# Editing an antibody against a bacterial DUF1488 protein

The target is a bacterial DUF1488 domain-containing protein: MALNFPNPSRSFDAARNGVRFTGHDGLFEVSFLVEAAALAKSESGRPDDPGMDTLDADERREAGALSAFDRQRRSVQDVAREAYSNARHASYVLVSSDFR

The starting binder is an antibody Fv, with a heavy and a light chain: VH: EVQLLESGGGLVQPGGSLRLSCAASGFTPPFVLMSWVRQAPGKGLEWVSSIKVRKGSTYYADSVKGRFTISRDNSKNTLYLQMNSLRAEDTAVYYCARLRLVILLYDPNTVVWGQGTTVTVSS VL: QAVLTQPASLSASPGASASLTCTLRSGISVGKYYIYWYQQKPGSPPQYLLRYYSDSIKQQGSGVPSRFSGSKDASANAGILLISGLQSEDEADYYCMILQGNNEVFGGGTKLTVL

This is the structural model for those sequences.
């Protein structure tokens, strides 16, 4: 069984403060949410993009989370594969403790 | 590939009105500022107005405040500029532009310009 | 006093380098802004070249050759567009721009002539 990520799309979930994406095990779609806090773990000390100064607080939160996801996409997918191999579910929440 | 296509320019008398359109093709990423920038004959580029695509916040140059209104129809991916109380100094080529405020996805088109539409305000 | 000042014209020889400046008004620090650069040929719309904030935070436009580069001169309070290995097709008008908040501010443009 191989979890693949043929759909590169992702979206921000403001209520859950995380990034949603999907994986596929053959024809089965598997849903993931990675918490913004888990993504922020590797972002410490990164210089701010001055484009963030053009955004309000809600926009900055979303842009920050999506930007962090895009930079860490491969790592997030590896964590997602590990979570899927440990227990089979239709949906997963990836939290900070799932990352090293 | 993102393309911007302006229309609606023409000849109009002072005090008249025109509505410009800018049809955008392709994917619209988040955190995009869409703008109208004009260029009078033989002159430089002058910013007119902008709108944040998702939030809908609008911004205007002082020279057009109260006379021009920027808007967007998300279902048609089309930007509009309603120009009222037109003056001779509004005569220009009007360009539509799309700026990415923050780079979230690979997209080599950080800024995209349309081809322009000509507005002539003359008695 | 203009927010962004560019020299009206500049000439350089084929194969040489041209250094185009975009000076910010006193009280506005070049260090706080992306400096956007556009090229415009007669009868054509502007085309995006690049934006520069720092060596680690910058972006080149699609298809724009690496001989176009951005930098800043903090002592002159200026953004700089460097064009190396000048070619005849580089003859054009060049505009700089900054975002003050969400307001776009353009320089007056520099006409580059390649002799």
């Amino acid at each position: 069984m191989a979890l693949n990520f043929p759909n590169p799309s992702r979206s921000f979930d403001a209520a859950r403060n995380g990034v949603r994406f999907t994986g596929h095990d053959g024809l089965f779609e598997v849903s993931f949410l990675v918490e913004a806090a888990a993504l922020a773990k590797s972002e410490s000390g990164r210089p701010d993009d001055p484009g963030m100064d053009t955004l309000d607080a809600d926009e900055r939160r979303e842009a920050g989370a999506l930007s962090a996801f895009d930079r860490q996409r491969r790592s997030v997918q590896d964590v997602a594969r590990e979570a899927y191999s440990n227990a089979r579910h239709a949906s997963y929440v990836l939290v900070s403790s799932d990352f090293r | 590939e993102v393309q911007l296509l302006e229309s609606g320019g023409g000849l109009v008398q002072p005090g008249g009105s025109l509505r410009l359109s800018c049809a955008a093709s392709g994917f619209t990423p988040p955190f995009v500022l869409m703008s109208w920038v004009r260029q009078a004959p033989g002159k430089g580029l002058e910013w007119v107005s902008s709108i944040k695509v998702r939030k809908g916040s609008t911004y205007y140059a002082d020279s057009v405040k109260g006379r021009f209104t920027i808007s967007r129809d998300n279902s048609k991916n089309t930007l509009y500029l309603q120009m009222n109380s037109l003056r001779a100094e509004d005569t220009a080529v009007y360009y539509c532009a799309r700026l990415r405020l923050v780079i979230l996805l690979y997209d080599p088109n950080t800024v995209v310009w349309g081809q322009g539409t000509t507005v002539t305000v003359s008695s | 006093q203009a927010v962004l000042t560019q020299p009206a014209s500049l000439s350089a020889s084929p194969g040489a380098s041209a250094s185009l400046t975009c000076t910010l008004r006193s009280g506005i620090s070049v260090g706080k802004y992306y400096i956007y650069w556009y090229q415009q040929k007669p009868g054509s719309p502007p085309q995006y070249l690049l934006r520069y904030y720092s060596d680690s935070i910058k972006q080149q436009g699609s298809g724009v050759p690496s001989r176009f580069s951005g930098s800043k001169d903090a002592s002159a309070n200026a953004g700089i567009l460097l064009i190396s290995g000048l070619q005849s097709e580089d003859e054009a008008d060049y505009y700089c721009m900054i975002l003050q908040g969400n307001n776009e501010v353009f320089g007056g443009g520099t006409k580059l002539t390649v002799l």

The site combines acidic target residues (D49, D56, E59, E62, D70) with nonpolar ones (P50, M52, L55, A63, L66), spread over helices and loops. Binder residues are always marked heavy or light, and numbering runs sequentially along each chain, without an antibody scheme.

All structures and binding outcomes here are computed predictions, not laboratory measurements. Each trial edits the working design, the best so far, and is compared with it.

## The heavy loops and their neighbours

What happens with K to N at heavy position 55 and L to M at heavy position 104? The predicted effect is neutral, and neither edit is kept. Heavy N55 replaces a salt bridge to target D56 with a hydrogen bond and loses the packing against target E59. Heavy M104, still nonpolar, keeps target L66 while trading S67 for A63.

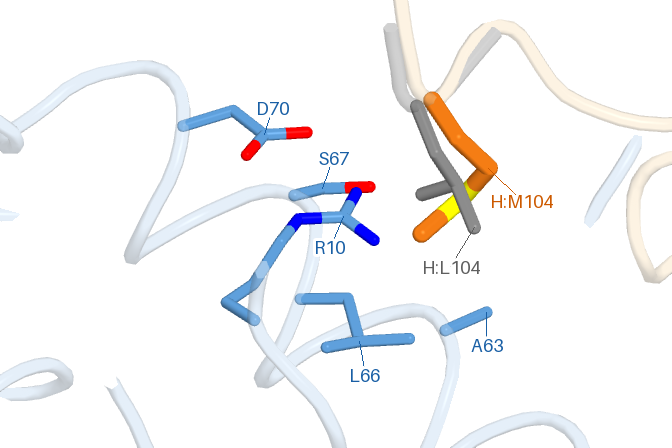
L to M at heavy position 104, with the old side chain gray, the new one orange, and target residues including A63, L66 and S67 blue. These views use one predicted model apiece and draw its polar contacts as dashes; the text follows the consensus of the predictions, so the two can differ.

How about F to H at heavy position 31 with L to F at heavy position 104? The pair is predicted to be harmful and is dropped. Heavy F31 had rested against target L55, E59, E62 and A63, and heavy L104 against L66 and S67. The edited antibody cannot be placed reliably, so its contacts offer no explanation.

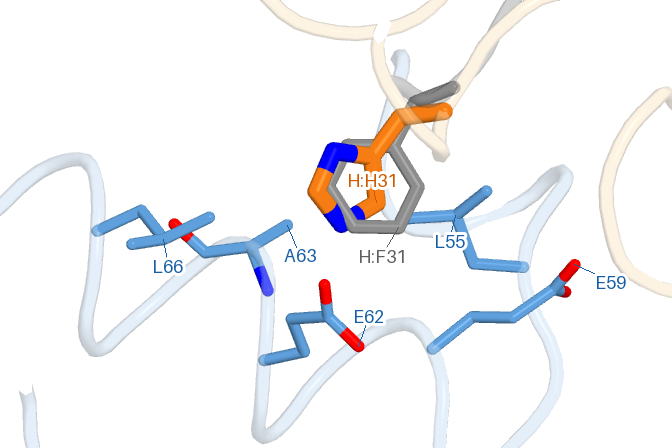
F to H at heavy position 31, near target L55, E59, E62 and A63.

Does L to P at heavy position 105 matter? Here it is predicted to be harmless, and leucine stays. The proline touches target D70 instead of R10, while heavy V102 loses contact with target G51.

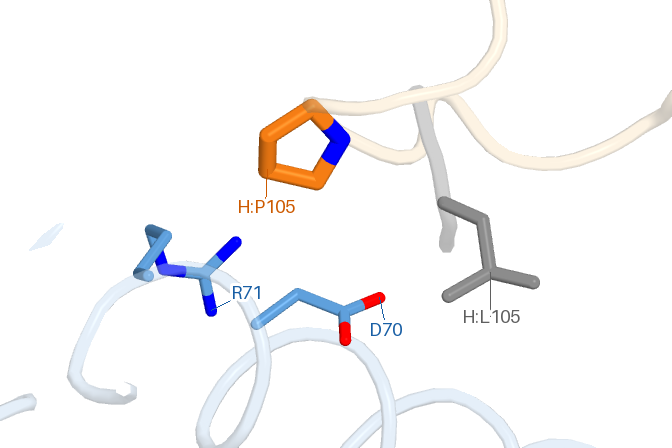
L to P at heavy position 105 near target D70 and R71, with the old binder overlaid on the new pose.

What follows from L to Q at heavy position 104 and Y to R at light position 34? Together they are predicted to destabilize the complex, so both are discarded. Light R34 forms a salt bridge with target D49 but gives up P50, and heavy Q104 leaves target L66 and S67 to graze R10. Heavy L101 and V102 also lose contacts, suggesting that the new charge pair cannot repay the lost packing.

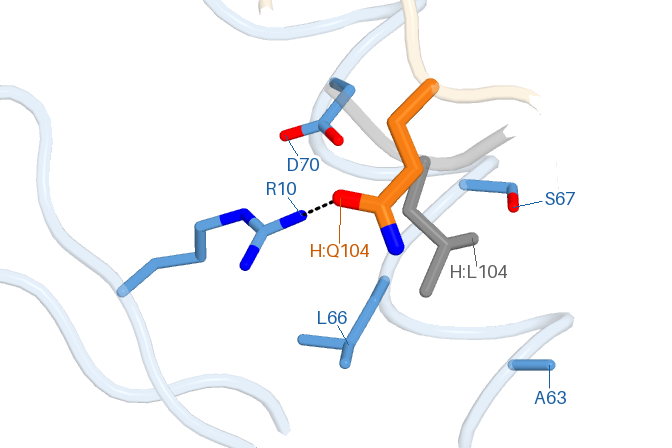
L to Q at heavy position 104, near target R10, L66 and S67.

## Heavy CDR3 and the light loops

What do I to L at heavy position 103 and Y to G at heavy position 106 bring? The predicted effect is positive, and both enter the working design. The contacts do not explain it: heavy 103 only brushes the target, and heavy 106 has no stable contact before or after. Glycine may let the loop adopt a more suitable shape, but neither edit is tested alone.

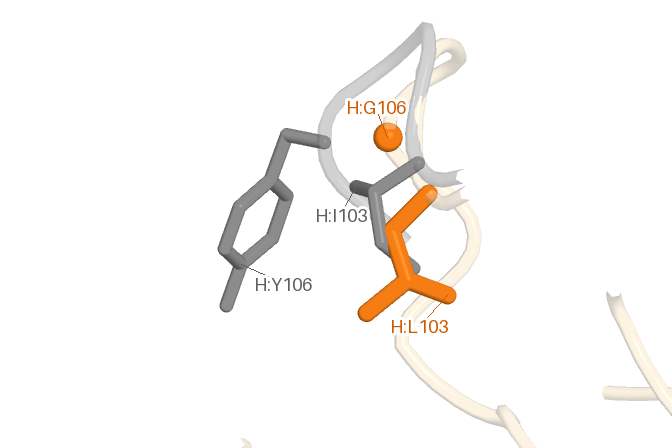
I to L at heavy position 103 and Y to G at heavy position 106, with no target residue near enough to draw.

And R to P at heavy position 100 with N to L at light position 102? These are predicted to stabilize the complex and are carried forward. Light L102 lies against target T54, replacing a hydrogen bond to its backbone. Heavy 100 has no lasting target contact in either form, but the backbone of heavy L103 gains a hydrogen bond to target D49, while heavy L101 loses target L55. Proline shaping the loop, the new leucine packing, or both could be responsible.

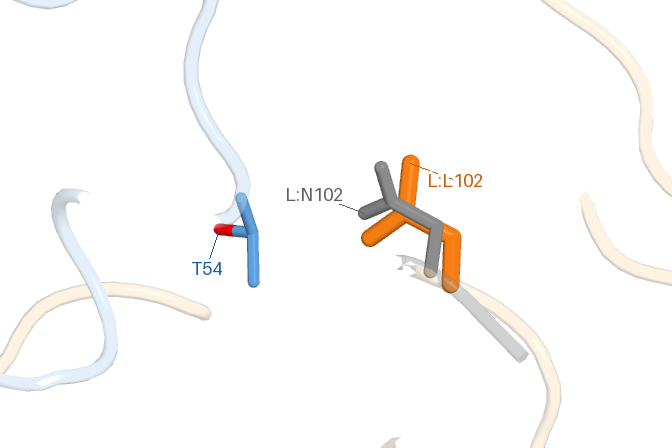
N to L at light position 102, beside target T54.

What comes of L to N at heavy position 104 and Y to V at light position 53? Predicted binding holds about level, and the working design stands. Heavy L104, which in this model touches target D49 and hydrogen-bonds to it through the backbone, gives way to an asparagine with no settled contact. Light V53 still meets target P50, so that contact seems not to need a ring.

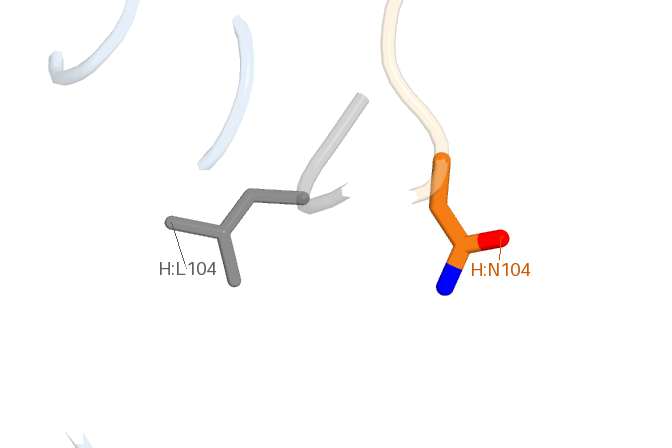
L to N at heavy position 104, with the old binder overlaid on the new pose and no target residue in drawing range.

## Along the target from P50 to D70

How does the design take F to Y at heavy position 31 and R to K at heavy position 54? The predicted effect is negative, and neither is retained. Heavy Y31 keeps the ring's contacts and adds a hydrogen bond to target E62, heavy K54 preserves the salt bridge to E62, and light I57 gains target P47. The contacts leave the loss unexplained, a reminder that an extra hydrogen bond guarantees nothing.

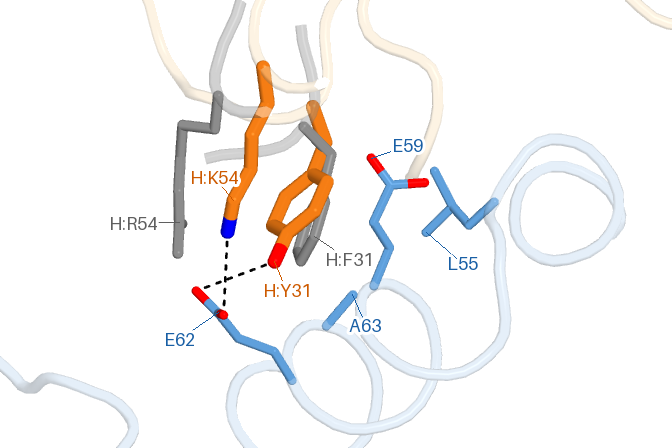
F to Y at heavy position 31 and R to K at heavy position 54, near target L55, E59, E62 and A63.

What about L to Y at heavy position 105 and Y to W at light position 53? They are predicted to be harmless but are not adopted. Heavy L105 by now sits against target L66 and S67, whereas tyrosine meets D70. Light W53 stays on target P50, and heavy L103 loses its hydrogen bond to target D49.

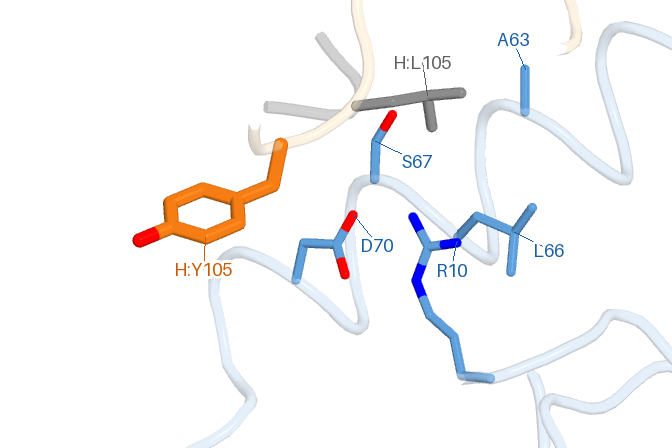
L to Y at heavy position 105, near target L66, S67 and D70.

Where do F to N at heavy position 31 and L to Q at heavy position 101 lead? This pair is predicted to be harmful and is set aside. Heavy Q101 turns packing against target T54 into hydrogen bonding and reaches L55, but heavy N31 only skims target E59. Losing the broad aromatic surface may outweigh the polar gains.

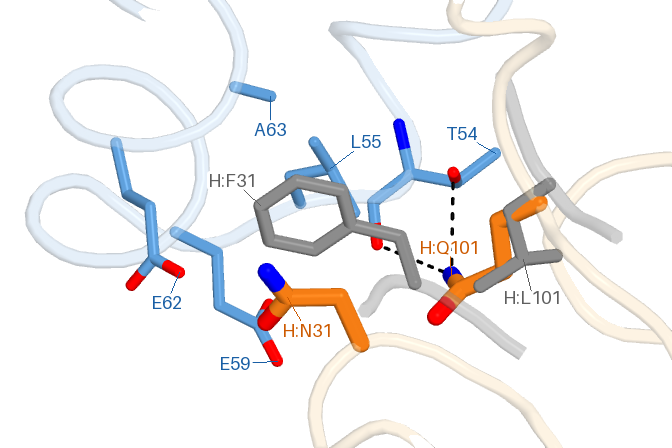
L to Q at heavy position 101 and F to N at heavy position 31, near target T54, L55 and E59.

What is the effect of L to N at heavy position 101 with V to H at heavy position 102? They are predicted to destabilize the complex severely and are rejected. Heavy N101 swaps packing for a backbone hydrogen bond to target T54, and heavy H102 still touches target M52 and L55. Elsewhere, heavy F31 loses target L55, and both heavy L103 and light Y34 lose hydrogen bonds to target D49. Polar side chains on this largely nonpolar patch may unsettle the surrounding fit.

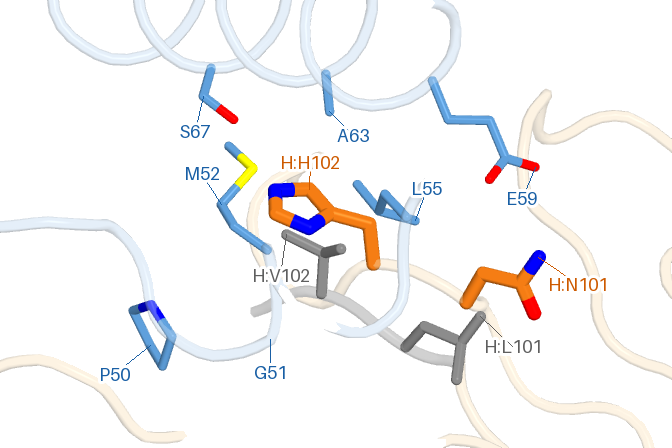
V to H at heavy position 102 and L to N at heavy position 101, near target G51, M52 and L55.

How does L to V at heavy position 101 fare? Little change is predicted, so leucine remains. The shorter valine only grazes target T54 and its neighbours, and heavy V102 loses target M52. Close packing by heavy 101 appears dispensable.

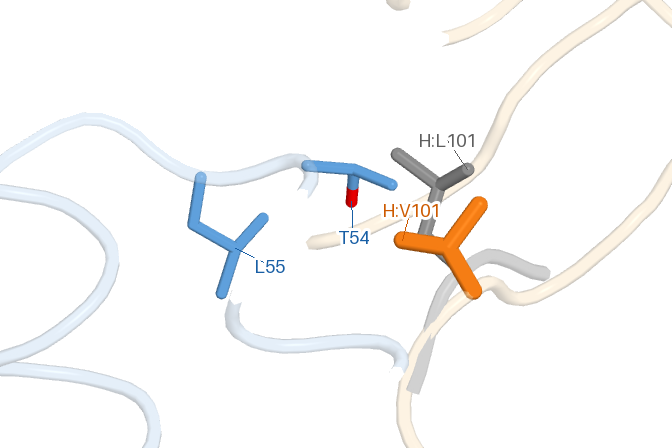
L to V at heavy position 101, beside target T54 and L55.

## The target's helical face

What results from F to P at heavy position 31 and L to Y at heavy position 105? The predicted effect is negative, leaving the working design unchanged. Heavy P31 keeps target L55 and A63 but loses E59 and E62, while heavy Y105 moves to target D70 and R71. That tyrosine was tolerated in another pairing, which casts suspicion on the proline without isolating it.

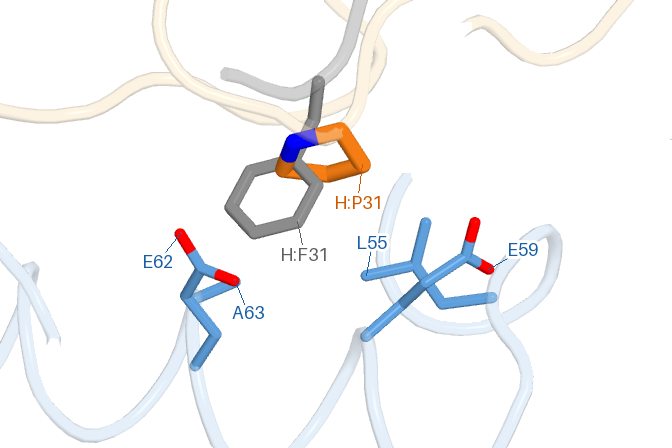
F to P at heavy position 31, near target L55, E59, E62 and A63.

Does L to N at heavy position 105 shift anything? The edit is predicted to be harmless and is not kept. Asparagine exchanges target L66 and S67 for packing and a backbone hydrogen bond with D70, apparently an even trade.

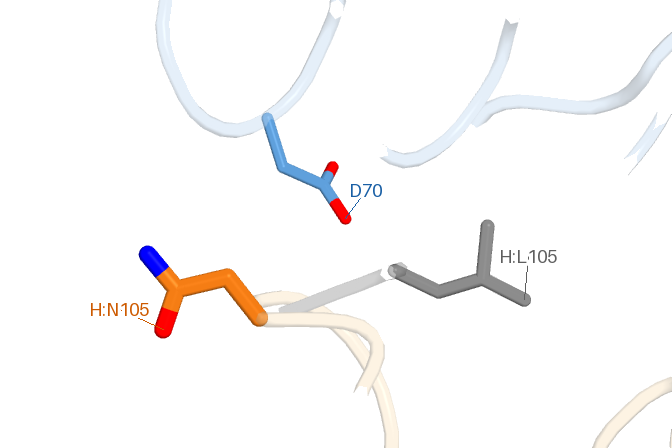
L to N at heavy position 105 beside target D70, with the old binder overlaid on the new pose.

What of F to R at heavy position 31 with Y to F at light position 34? The prediction is about the same, and neither is taken up. Heavy R31 replaces the ring's packing with a salt bridge to target E62, so charge may compensate on this acidic surface. Light F34 keeps target P50 but lacks the hydroxyl that bonded to D49. New contacts from heavy L101 to target L55 and heavy L105 to target R10 may also offset the losses.

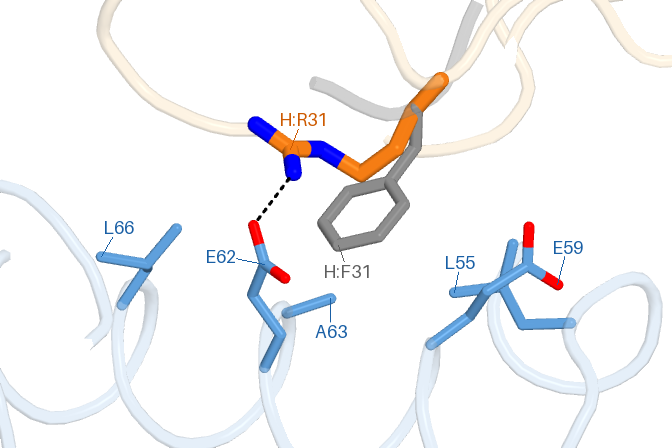
F to R at heavy position 31, near target L55, E59 and E62.

What does L to P at heavy position 105 do in the current working design? It is predicted to be helpful and is kept. Proline holds target S67 and trades L66 for D70, while light I57 gains target P47. The same edit was neutral earlier, so its value seems to depend on the edits adopted since, perhaps through the loop's shape.

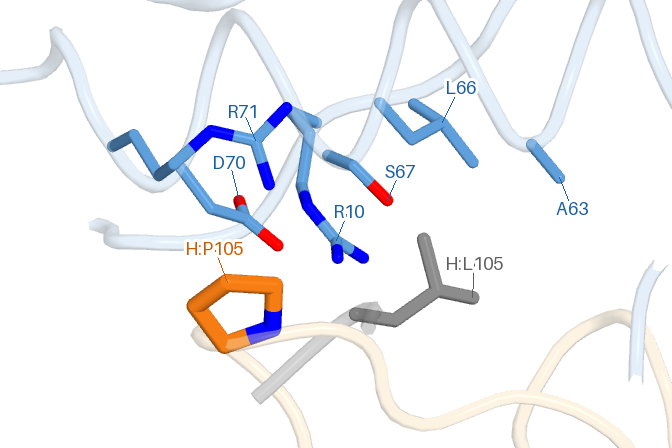
L to P at heavy position 105, near target L66, S67 and D70.

## What this target wants from a binder

The best design carries heavy P100, L103, P105 and G106 with light L102, and is predicted to be far better than the start: VH: EVQLLESGGGLVQPGGSLRLSCAASGFTPPFVLMSWVRQAPGKGLEWVSSIKVRKGSTYYADSVKGRFTISRDNSKNTLYLQMNSLRAEDTAVYYCARLPLVLLPGDPNTVVWGQGTTVTVSS VL: QAVLTQPASLSASPGASASLTCTLRSGISVGKYYIYWYQQKPGSPPQYLLRYYSDSIKQQGSGVPSRFSGSKDASANAGILLISGLQSEDEADYYCMILQGLNEVFGGGTKLTVL

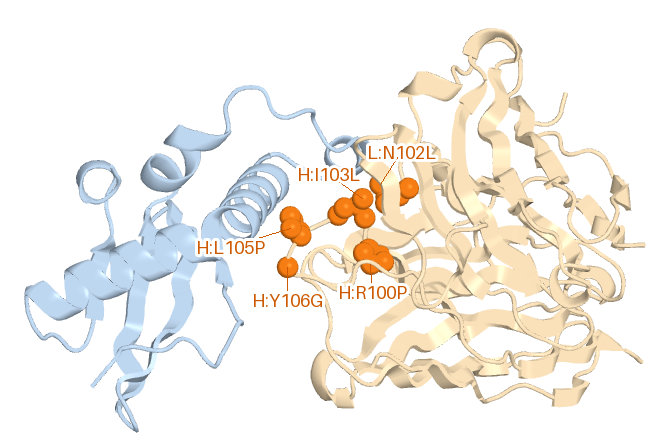
The whole final complex, with the target pale blue, the binder pale orange and side chains that differ from the start as orange spheres.

The predictions favor nonpolar packing bordered by complementary charges. Heavy F31 covers target L55, E59, E62 and A63, heavy V102 sits by M52 and L55, and heavy L104 meets L66 and S67. Heavy L101 and light L102 touch target T54, while light Y34, Y53 and I57 gather around target P50. Heavy K52, R54, K55 and D107 form salt bridges with target E59, E62, D56 and R10, respectively.

They also favor prolines and a glycine in heavy CDR3, whose backbone hydrogen-bonds to target D49 and D70. Of the adopted edits, only heavy P105 is shown to help as a single change.

The clearest thing to avoid is the polar pair N and H at heavy 101 and 102. Phenylalanine is the safest predicted choice at heavy 31: designs with H, Y, N or P fall behind and one with R holds level, though each carries a second edit. Across this site, the predictions give no reward for trading packing for hydrogen bonds or salt bridges at the edited positions.